# Editing a nanobody against a Flavobacterium DUF7793 protein

A lone glutamate stands out among the mostly uncharged helix and loop residues of this binding site. The target is a DUF7793 domain-containing protein from Flavobacterium, possibly just one domain of it, and the binder is a nanobody. Every structure and outcome here comes from computation, not experiment.

Target sequence: MIFYENELFILSISNSIVSLEFKSKTIINLSAAQNSVATRLQLQAKNIYPLFLDMRGVTDSDKAGRDYLAQYGFMLTKAVVIVVNPGVSSVITSFYLKRYTAEVPVKVFTEKLKAMEFLNTFI

Starting nanobody: QVQLQESGGGLVQPGGSLRLSCAASGSTVSGNFSGWYRQAPGKQREPVAISHPDGSTNYAEPVKGRFTISRDNAQNKVYLQMNSLKPEDTAVYYCWLLVIKPKDFSWGQGTQVTVSS

In silico complex, binder last:
Amino acid sequence: MIFYENELFILSISNSIVSLEFKSKTIINLSAAQNSVATRLQLQAKNIYPLFLDMRGVTDSDKAGRDYLAQYGFMLTKAVVIVVNPGVSSVITSFYLKRYTAEVPVKVFTEKLKAMEFLNTFI
Amino acid sequence: QVQLQESGGGLVQPGGSLRLSCAASGSTVSGNFSGWYRQAPGKQREPVAISHPDGSTNYAEPVKGRFTISRDNAQNKVYLQMNSLKPEDTAVYYCWLLVIKPKDFSWGQGTQVTVSS
């Protein structure tokens, strides 16, 4: 198990899944997007994992952050699930995914357990 | 095929400085992700520093203010300037390059940094 935590997010690799959870009241600007991608890629090294992405803590974003995540956020992944609350995190996620060119399966959920069930089929 | 060759490691006293160098061939450092991670015996690998495609940088909290990542696009090299070294910085340091297109992740053989009195 690999574990990393900073002011913005918690990142872990366990059971062949990489999980990234943004903390409460996180703003996804360019710096935050870069930090999250940089940390995940370094911890994954060459390994490709299904990504569990919890966006429920995100309360705001700007265009630069969303574009960065759309371009690089899913590098080294087999599939992605994104967990959101209805409201701000859901809206932010929809804007970000409109910029994403689909290279891997991506699905959005409001329930963590269902998201994990889907993601486990990609191990 | 991308290859990375690291140098600059060694033994240094606490408070000292080292400069790690990483020469890349087979692809360019410019426009790609590059960086350094480290691993001490019995511990998980730990991020140190990253240079993003646009040249901006991020640092792990334990090294902020003490380490500086930089790159020389003309010589196709990545550097890690390490100042105010502490015993806790003792580890094997690995350079890495993630080429965006085609997507390819490569790392070097590692260079030992030992900080002890």

Numbering runs sequentially along each chain and follows no antibody scheme. Each candidate edits the nanobody and is compared with the template, the best design so far.

## Leucine in place of His52, phenylalanine in place of Asn58, valine in place of Ile100

Do these edits help or hinder binding?

Prediction: They help greatly, and the candidate becomes the template.

In CDR2, Leu52 gives up histidine's hydrogen bond to target Tyr68, keeps target Gln34 and adds Ala38. Phe58 lies against target Gln34, Asn35 and Ala38, which asparagine only grazed. In CDR3, Val100 makes firmer contact with target Tyr72. Framework contacts also rearrange, with binder Tyr37 gaining a hydrogen bond to the backbone of target Gln42. Better nonpolar cover of the helical surface may explain the gain, but no single edit can take the credit.

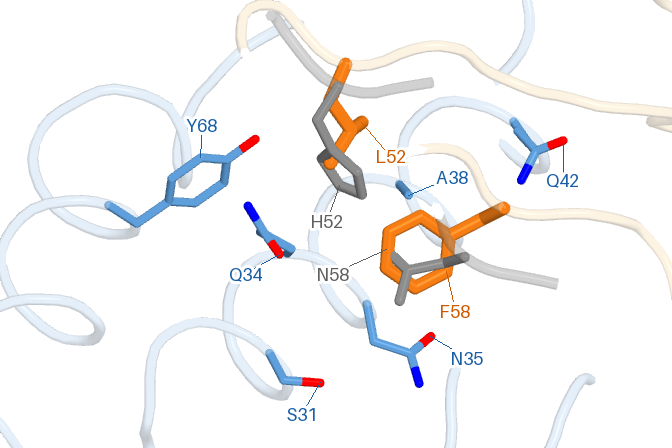
Binder Leu52 and Phe58 near target Gln34, Asn35, Ala38 and Tyr68, with old side chains gray, new ones orange and target residues blue. The close-ups each come from a single predicted structure, whose polar contacts are dashed; the discussion ignores those that don't recur across predictions.

## Asparagine in place of Val100

If built, would this candidate beat the template?

Prediction: No, it would probably fall far short.

Valine rests against target Tyr72, whereas with asparagine no reliable binding arrangement emerges. A polar amide is probably a poor substitute for a hydrocarbon beside that ring.

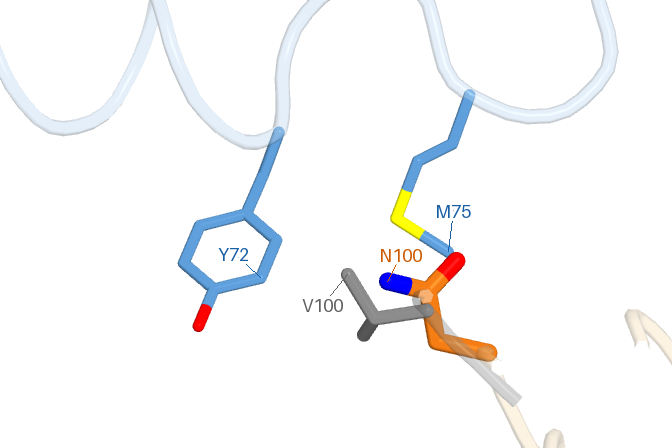
Asparagine in place of binder Val100, with target Tyr72 and Met75.

## Leucine in place of Phe33

What happens to binding with this edit?

Prediction: It likely goes down.

The CDR1 phenylalanine spans target Val37, Leu41 and Tyr72, while leucine reaches only Gln34. The binder shifts, gaining some contacts elsewhere but losing the hydrogen bond from its Tyr37. The broad ring seems to seat the nanobody on this hydrophobic patch in a way leucine cannot.

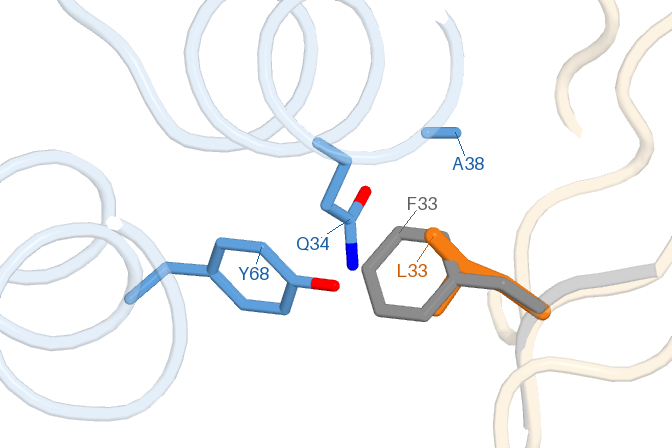
Leucine in place of binder Phe33 near target Gln34, Ala38 and Tyr68, with the old binder laid onto the new pose.

## Alanine in place of Ser56

How does this candidate compare with the template?

Prediction: It probably outperforms it by a wide margin, and becomes the new template.

Both serine and alanine only brush target Gln34 from CDR2, so the contacts do not explain the gain. Shedding a hydroxyl that has no steady target partner is one possible benefit.

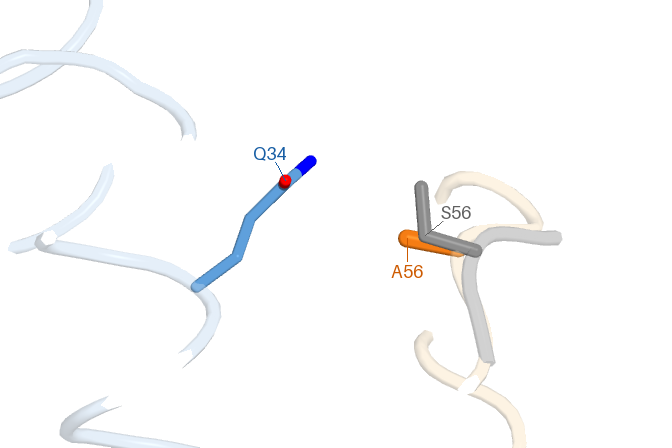
Alanine in place of binder Ser56, with target Gln34.

## Threonine in place of Pro102

Does this edit weaken or strengthen the binder's grip?

Prediction: It strengthens it, and is carried forward.

Neither residue keeps steady contact with the target, so the cause is unclear. Proline restricts the backbone, and replacing it might let CDR3 settle more comfortably.

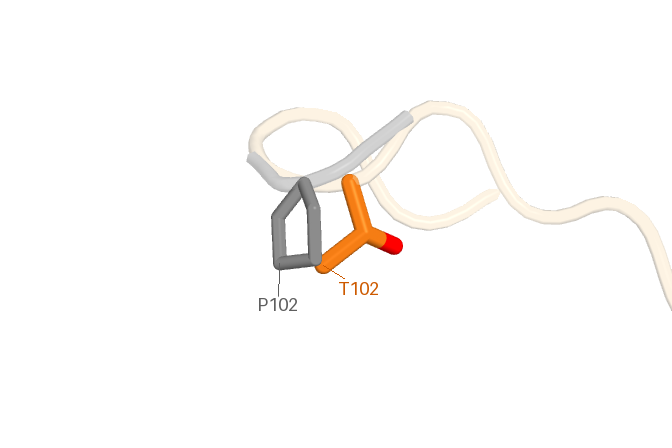
Threonine in place of binder Pro102, with no target residue close enough to draw.

## Tyrosine in place of Phe33, leucine in place of Asp54, tryptophan in place of Phe105

Would these edits make the binder better?

Prediction: Probably not; it looks far worse.

The candidate has no dependable placement on the target. In the template, Phe33 covers the hydrophobic patch, Asp54 in CDR2 hydrogen-bonds to target Gln34, and Phe105 in CDR3 meets target Ala45 and Lys46. Leucine cannot make that hydrogen bond, and both rings grow, so any of the edits could be responsible.

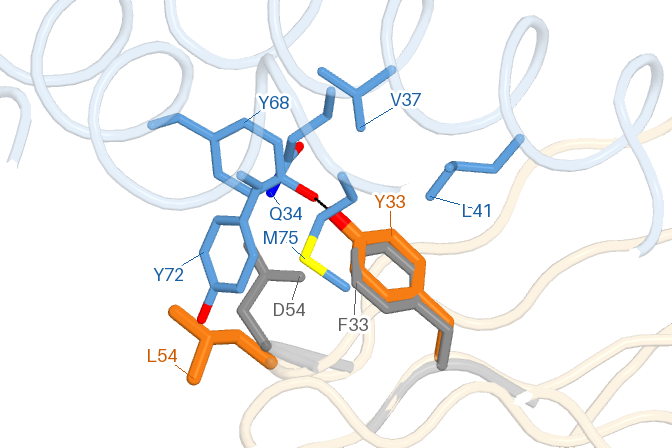
Binder Tyr33 and Leu54, with target Gln34, Val37, Leu41 and Tyr72.

## Tryptophan in place of Phe58

Is this edit a help, a hindrance or neither?

Prediction: A serious hindrance.

Tryptophan retains target Asn35 and Ala38 and adds a hydrogen bond to Asn35, but loses Gln34. Binder Tyr37 also lets go of target Gln42, which bonds to the backbone of binder Trp36 instead. The larger ring may disturb the neighboring fit more than its new bond can repay.

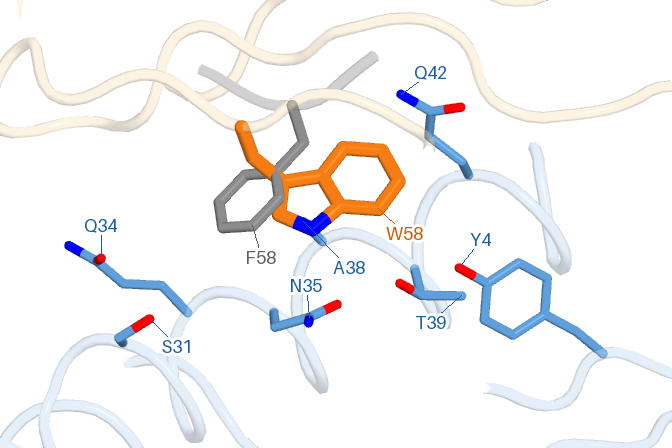
Tryptophan in place of binder Phe58, with target Gln34, Asn35, Ala38 and Gln42.

## Leucine in place of Phe58

Assuming it were made, would this candidate bind better than the template?

Prediction: Probably not; it would trail badly.

Leucine only skims target Gln34, Asn35 and Ala38, all of which phenylalanine covers. Binder Phe33 also loses target Val37, and binder Leu52 loses Ala38, although binder Trp96 gains a hydrogen bond to target Gln42. Together with tryptophan, this suggests that size and shape matter here beyond hydrophobicity.

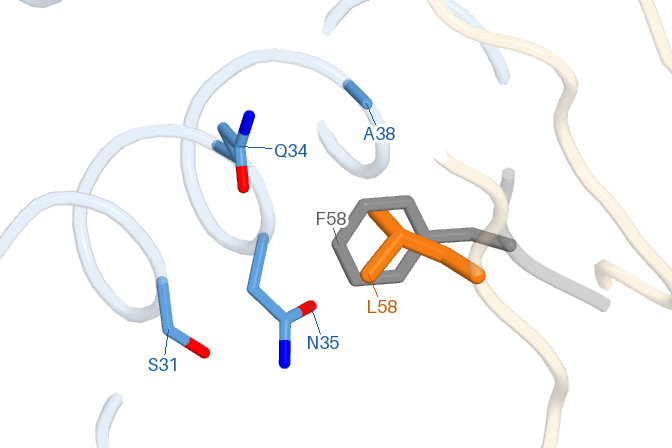
Leucine in place of binder Phe58, with target Ser31, Gln34, Asn35 and Ala38.

## Threonine in place of Leu98

What does this edit do to binding?

Prediction: Binding likely stays put, and the template is unchanged.

From CDR3, leucine touches target Leu41, Met75 and Leu76, while the shorter threonine keeps only Leu76. The lost contacts apparently contribute little, perhaps because binder Phe33 and Lys103 also cover the first two.

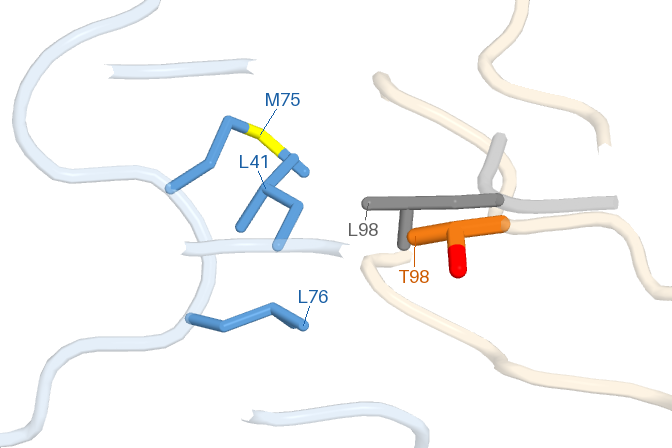
Threonine in place of binder Leu98, with target Leu41, Met75 and Leu76.

## Phenylalanine in place of Val100

How does this edit measure up against the template?

Prediction: It probably matches it, so valine stays.

The ring keeps target Tyr72 and extends to Gln71 and Met75, without evident benefit. Given the asparagine result, nonpolar character seems to count for more here than size.

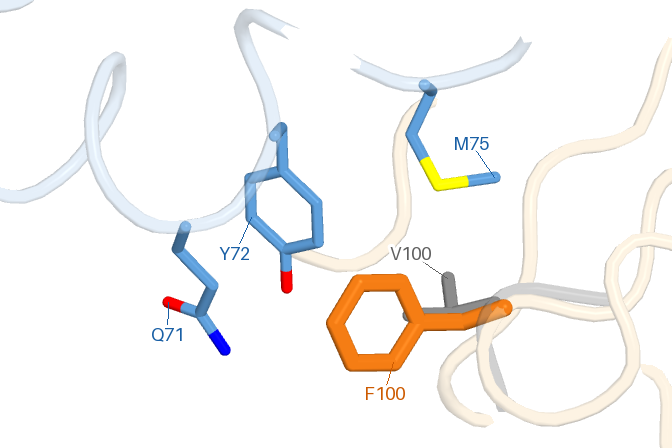
Phenylalanine in place of binder Val100, with target Gln71, Tyr72 and Met75.

## Histidine in place of Phe105

Is the grip tighter or looser with this edit?

Prediction: Much looser.

Phenylalanine lies against target Ala45 and Lys46. Histidine keeps Lys46 and hydrogen-bonds to its backbone, but gives up Ala45, which binder Trp107 now touches. The smaller, more polar ring is probably a poorer match for alanine's methyl group and lysine's hydrocarbon stem.

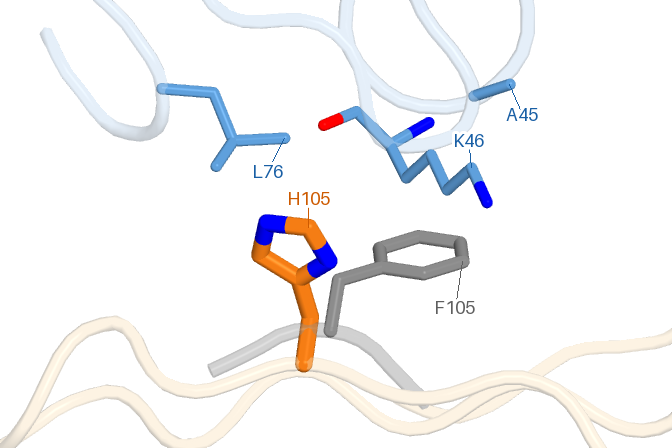
Histidine in place of binder Phe105, with target Ala45, Lys46 and Leu76.

## Leucine in place of Ile50, histidine in place of Ala56, tryptophan in place of Leu98

Would this combination improve the binder?

Prediction: Probably not; it looks much worse.

No convincing complex forms in the model. In the template, Ile50 in CDR2 contacts target Ala38 and Gln42, Ala56 sits lightly by target Gln34, and Leu98 meets target Leu41, Met75 and Leu76. Two side chains grow and another changes its branching, so crowding is plausible, though its source cannot be singled out.

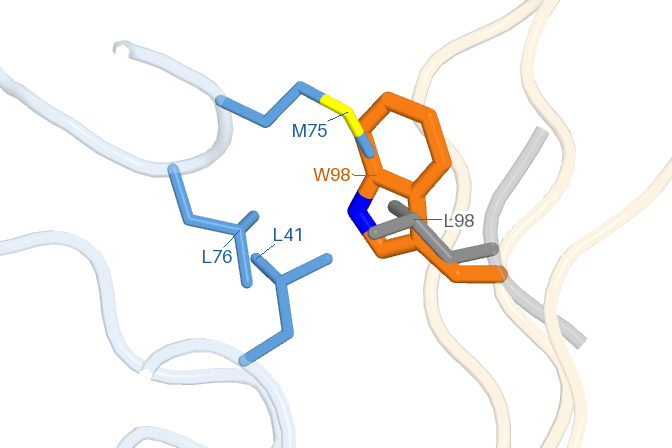
Tryptophan in place of binder Leu98, with target Leu41, Met75 and Leu76.

## Tryptophan in place of Pro53, glutamine in place of Phe58, isoleucine in place of Val100

What is the verdict on these edits?

Prediction: A major hindrance.

The model cannot settle this candidate on the target. The edits alter two contacts with target Tyr72, from Pro53 in CDR2 and from Val100, and remove the ring covering target Gln34, Asn35 and Ala38. Earlier candidates make the loss of Phe58 a suspect, but this one does not isolate it.

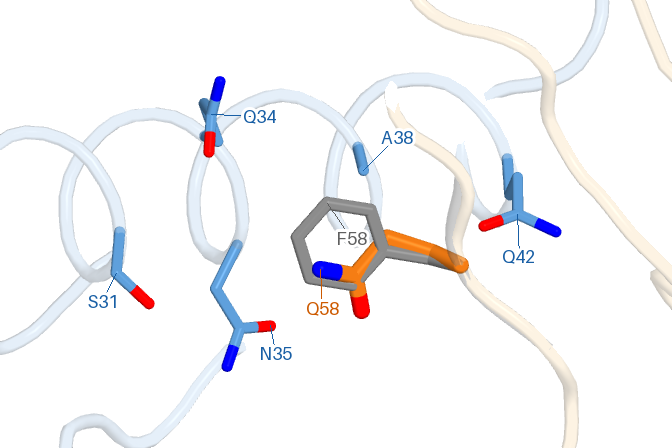
Glutamine in place of binder Phe58 near target Gln34, Asn35 and Ala38, with the variant laid onto the earlier design's pose.

## Leucine in place of Lys103

If this candidate were built, would it outdo the template?

Prediction: No, it would most likely lag far behind.

This CDR3 lysine leans on target Met75 and forms a salt bridge with the site's lone glutamate, target Glu103. With leucine, the binding arrangement becomes uncertain. Leucine could supply nonpolar contact but no charge, so the salt bridge is probably important.

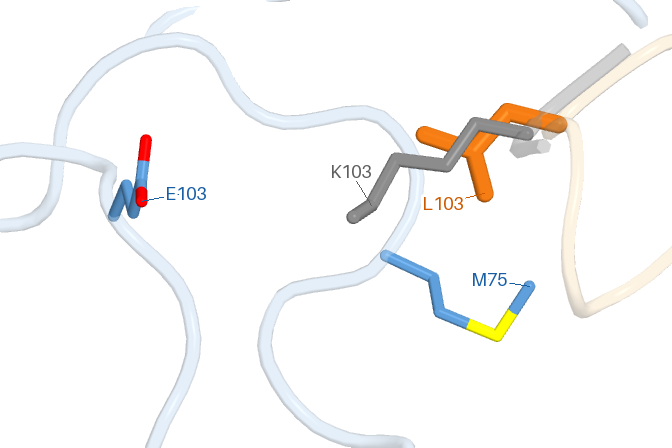
Leucine in place of binder Lys103, with target Met75 and Glu103.

## Tyrosine in place of Phe33, isoleucine in place of Leu52, phenylalanine in place of Leu98

What happens to binding in this candidate?

Prediction: It likely drops sharply.

Tyr33 keeps target Leu41 and hydrogen-bonds to Tyr68, but trades Val37 and Tyr72 for Ala38 and Met75. Ile52 loses target Ala38, while Phe98 retains leucine's partners. Despite new framework contacts, binder Tyr37 releases target Gln42 and binder Pro53 leaves target Tyr72. The hydroxyl may redirect the ring at position 33, though the other edits could share the blame.

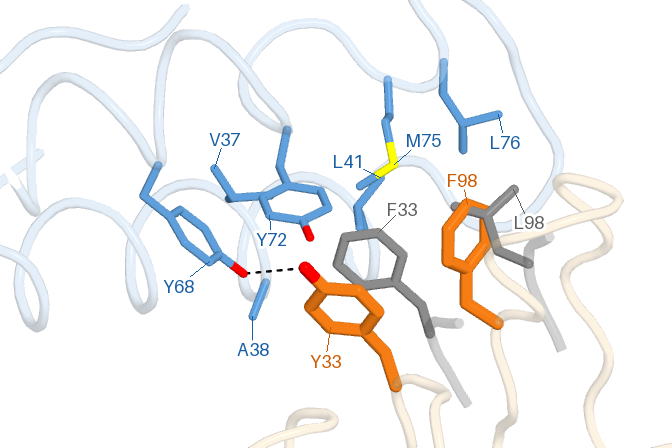
Binder Tyr33 and Phe98, with target Val37, Leu41, Tyr68, Tyr72 and Met75.

## Isoleucine in place of Val99

How does this candidate fare against the template?

Prediction: It probably draws level, and is not carried forward.

Either CDR3 residue makes only glancing contact with target Met75, so the extra carbon seems to have little to act on.

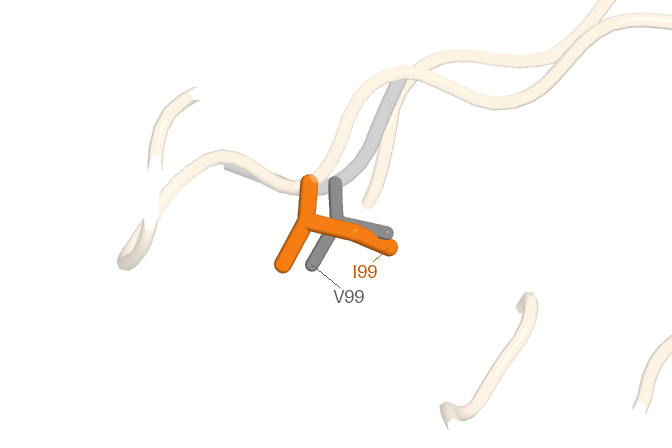
Isoleucine in place of binder Val99, with no target residue near enough to draw.

## Serine in place of Ala56, asparagine in place of Phe58, alanine in place of Val99

Do these edits strengthen or weaken the hold on the target?

Prediction: They weaken it greatly.

Ser56 hydrogen-bonds to target Gln34, and Asn58 to target Asn35, while position 99 remains marginal. However, of phenylalanine's close nonpolar contacts, only the one with target Ala38 survives, and binder Tyr37 no longer rests against target Gln42. Two edits restore starting residues, and their hydrogen bonds apparently cannot make up for the lost cover.

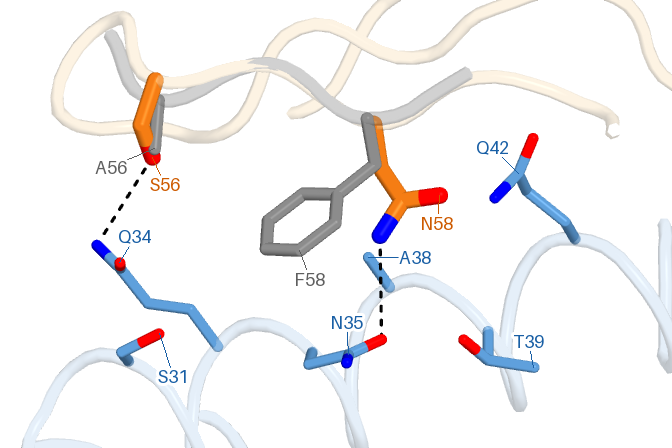
Binder Asn58 and Ser56, with target Ser31, Gln34, Asn35 and Ala38.

## What does this target want from a binder?

The best design carries Leu52, Ala56, Phe58, Val100 and Thr102. It has a confidently modelled interface and is predicted to bind far better than the starting nanobody.

Final sequence: QVQLQESGGGLVQPGGSLRLSCAASGSTVSGNFSGWYRQAPGKQREPVAISLPDGATFYAEPVKGRFTISRDNAQNKVYLQMNSLKPEDTAVYYCWLLVVKTKDFSWGQGTQVTVSS

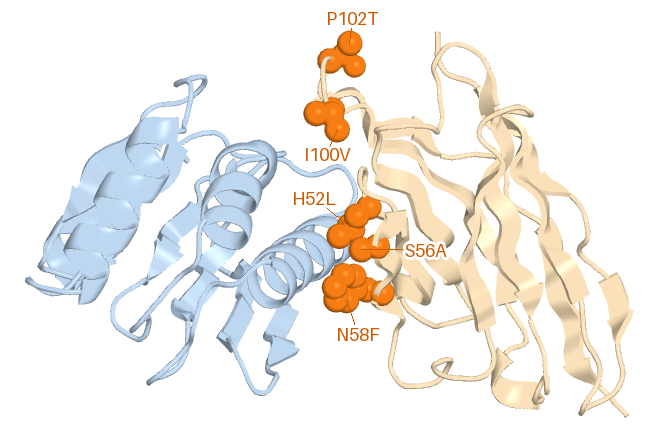
The final complex, with the target pale blue, the binder pale orange and side chains that differ from the start as orange spheres.

The predictions favor phenylalanine at three binder positions: 33 against target Val37, Leu41 and Tyr72; 58 across target Gln34, Asn35 and Ala38; and 105 beside target Ala45 and Lys46. They also favor a nonpolar residue at 100 next to target Tyr72, and lysine at 103 paired with target Glu103. Binder Leu52, Asp54 and Tyr37 support the modelled interface, though none is tested alone.

Alanine at binder position 56 and threonine at 102 are favored for reasons the contacts do not reveal, while 98 and 99 tolerate the modest single edits tried. The predictions argue against resizing Phe58, shrinking Phe33, removing the charge of Lys103, or trading well-fitted nonpolar contact for an extra hydrogen bond.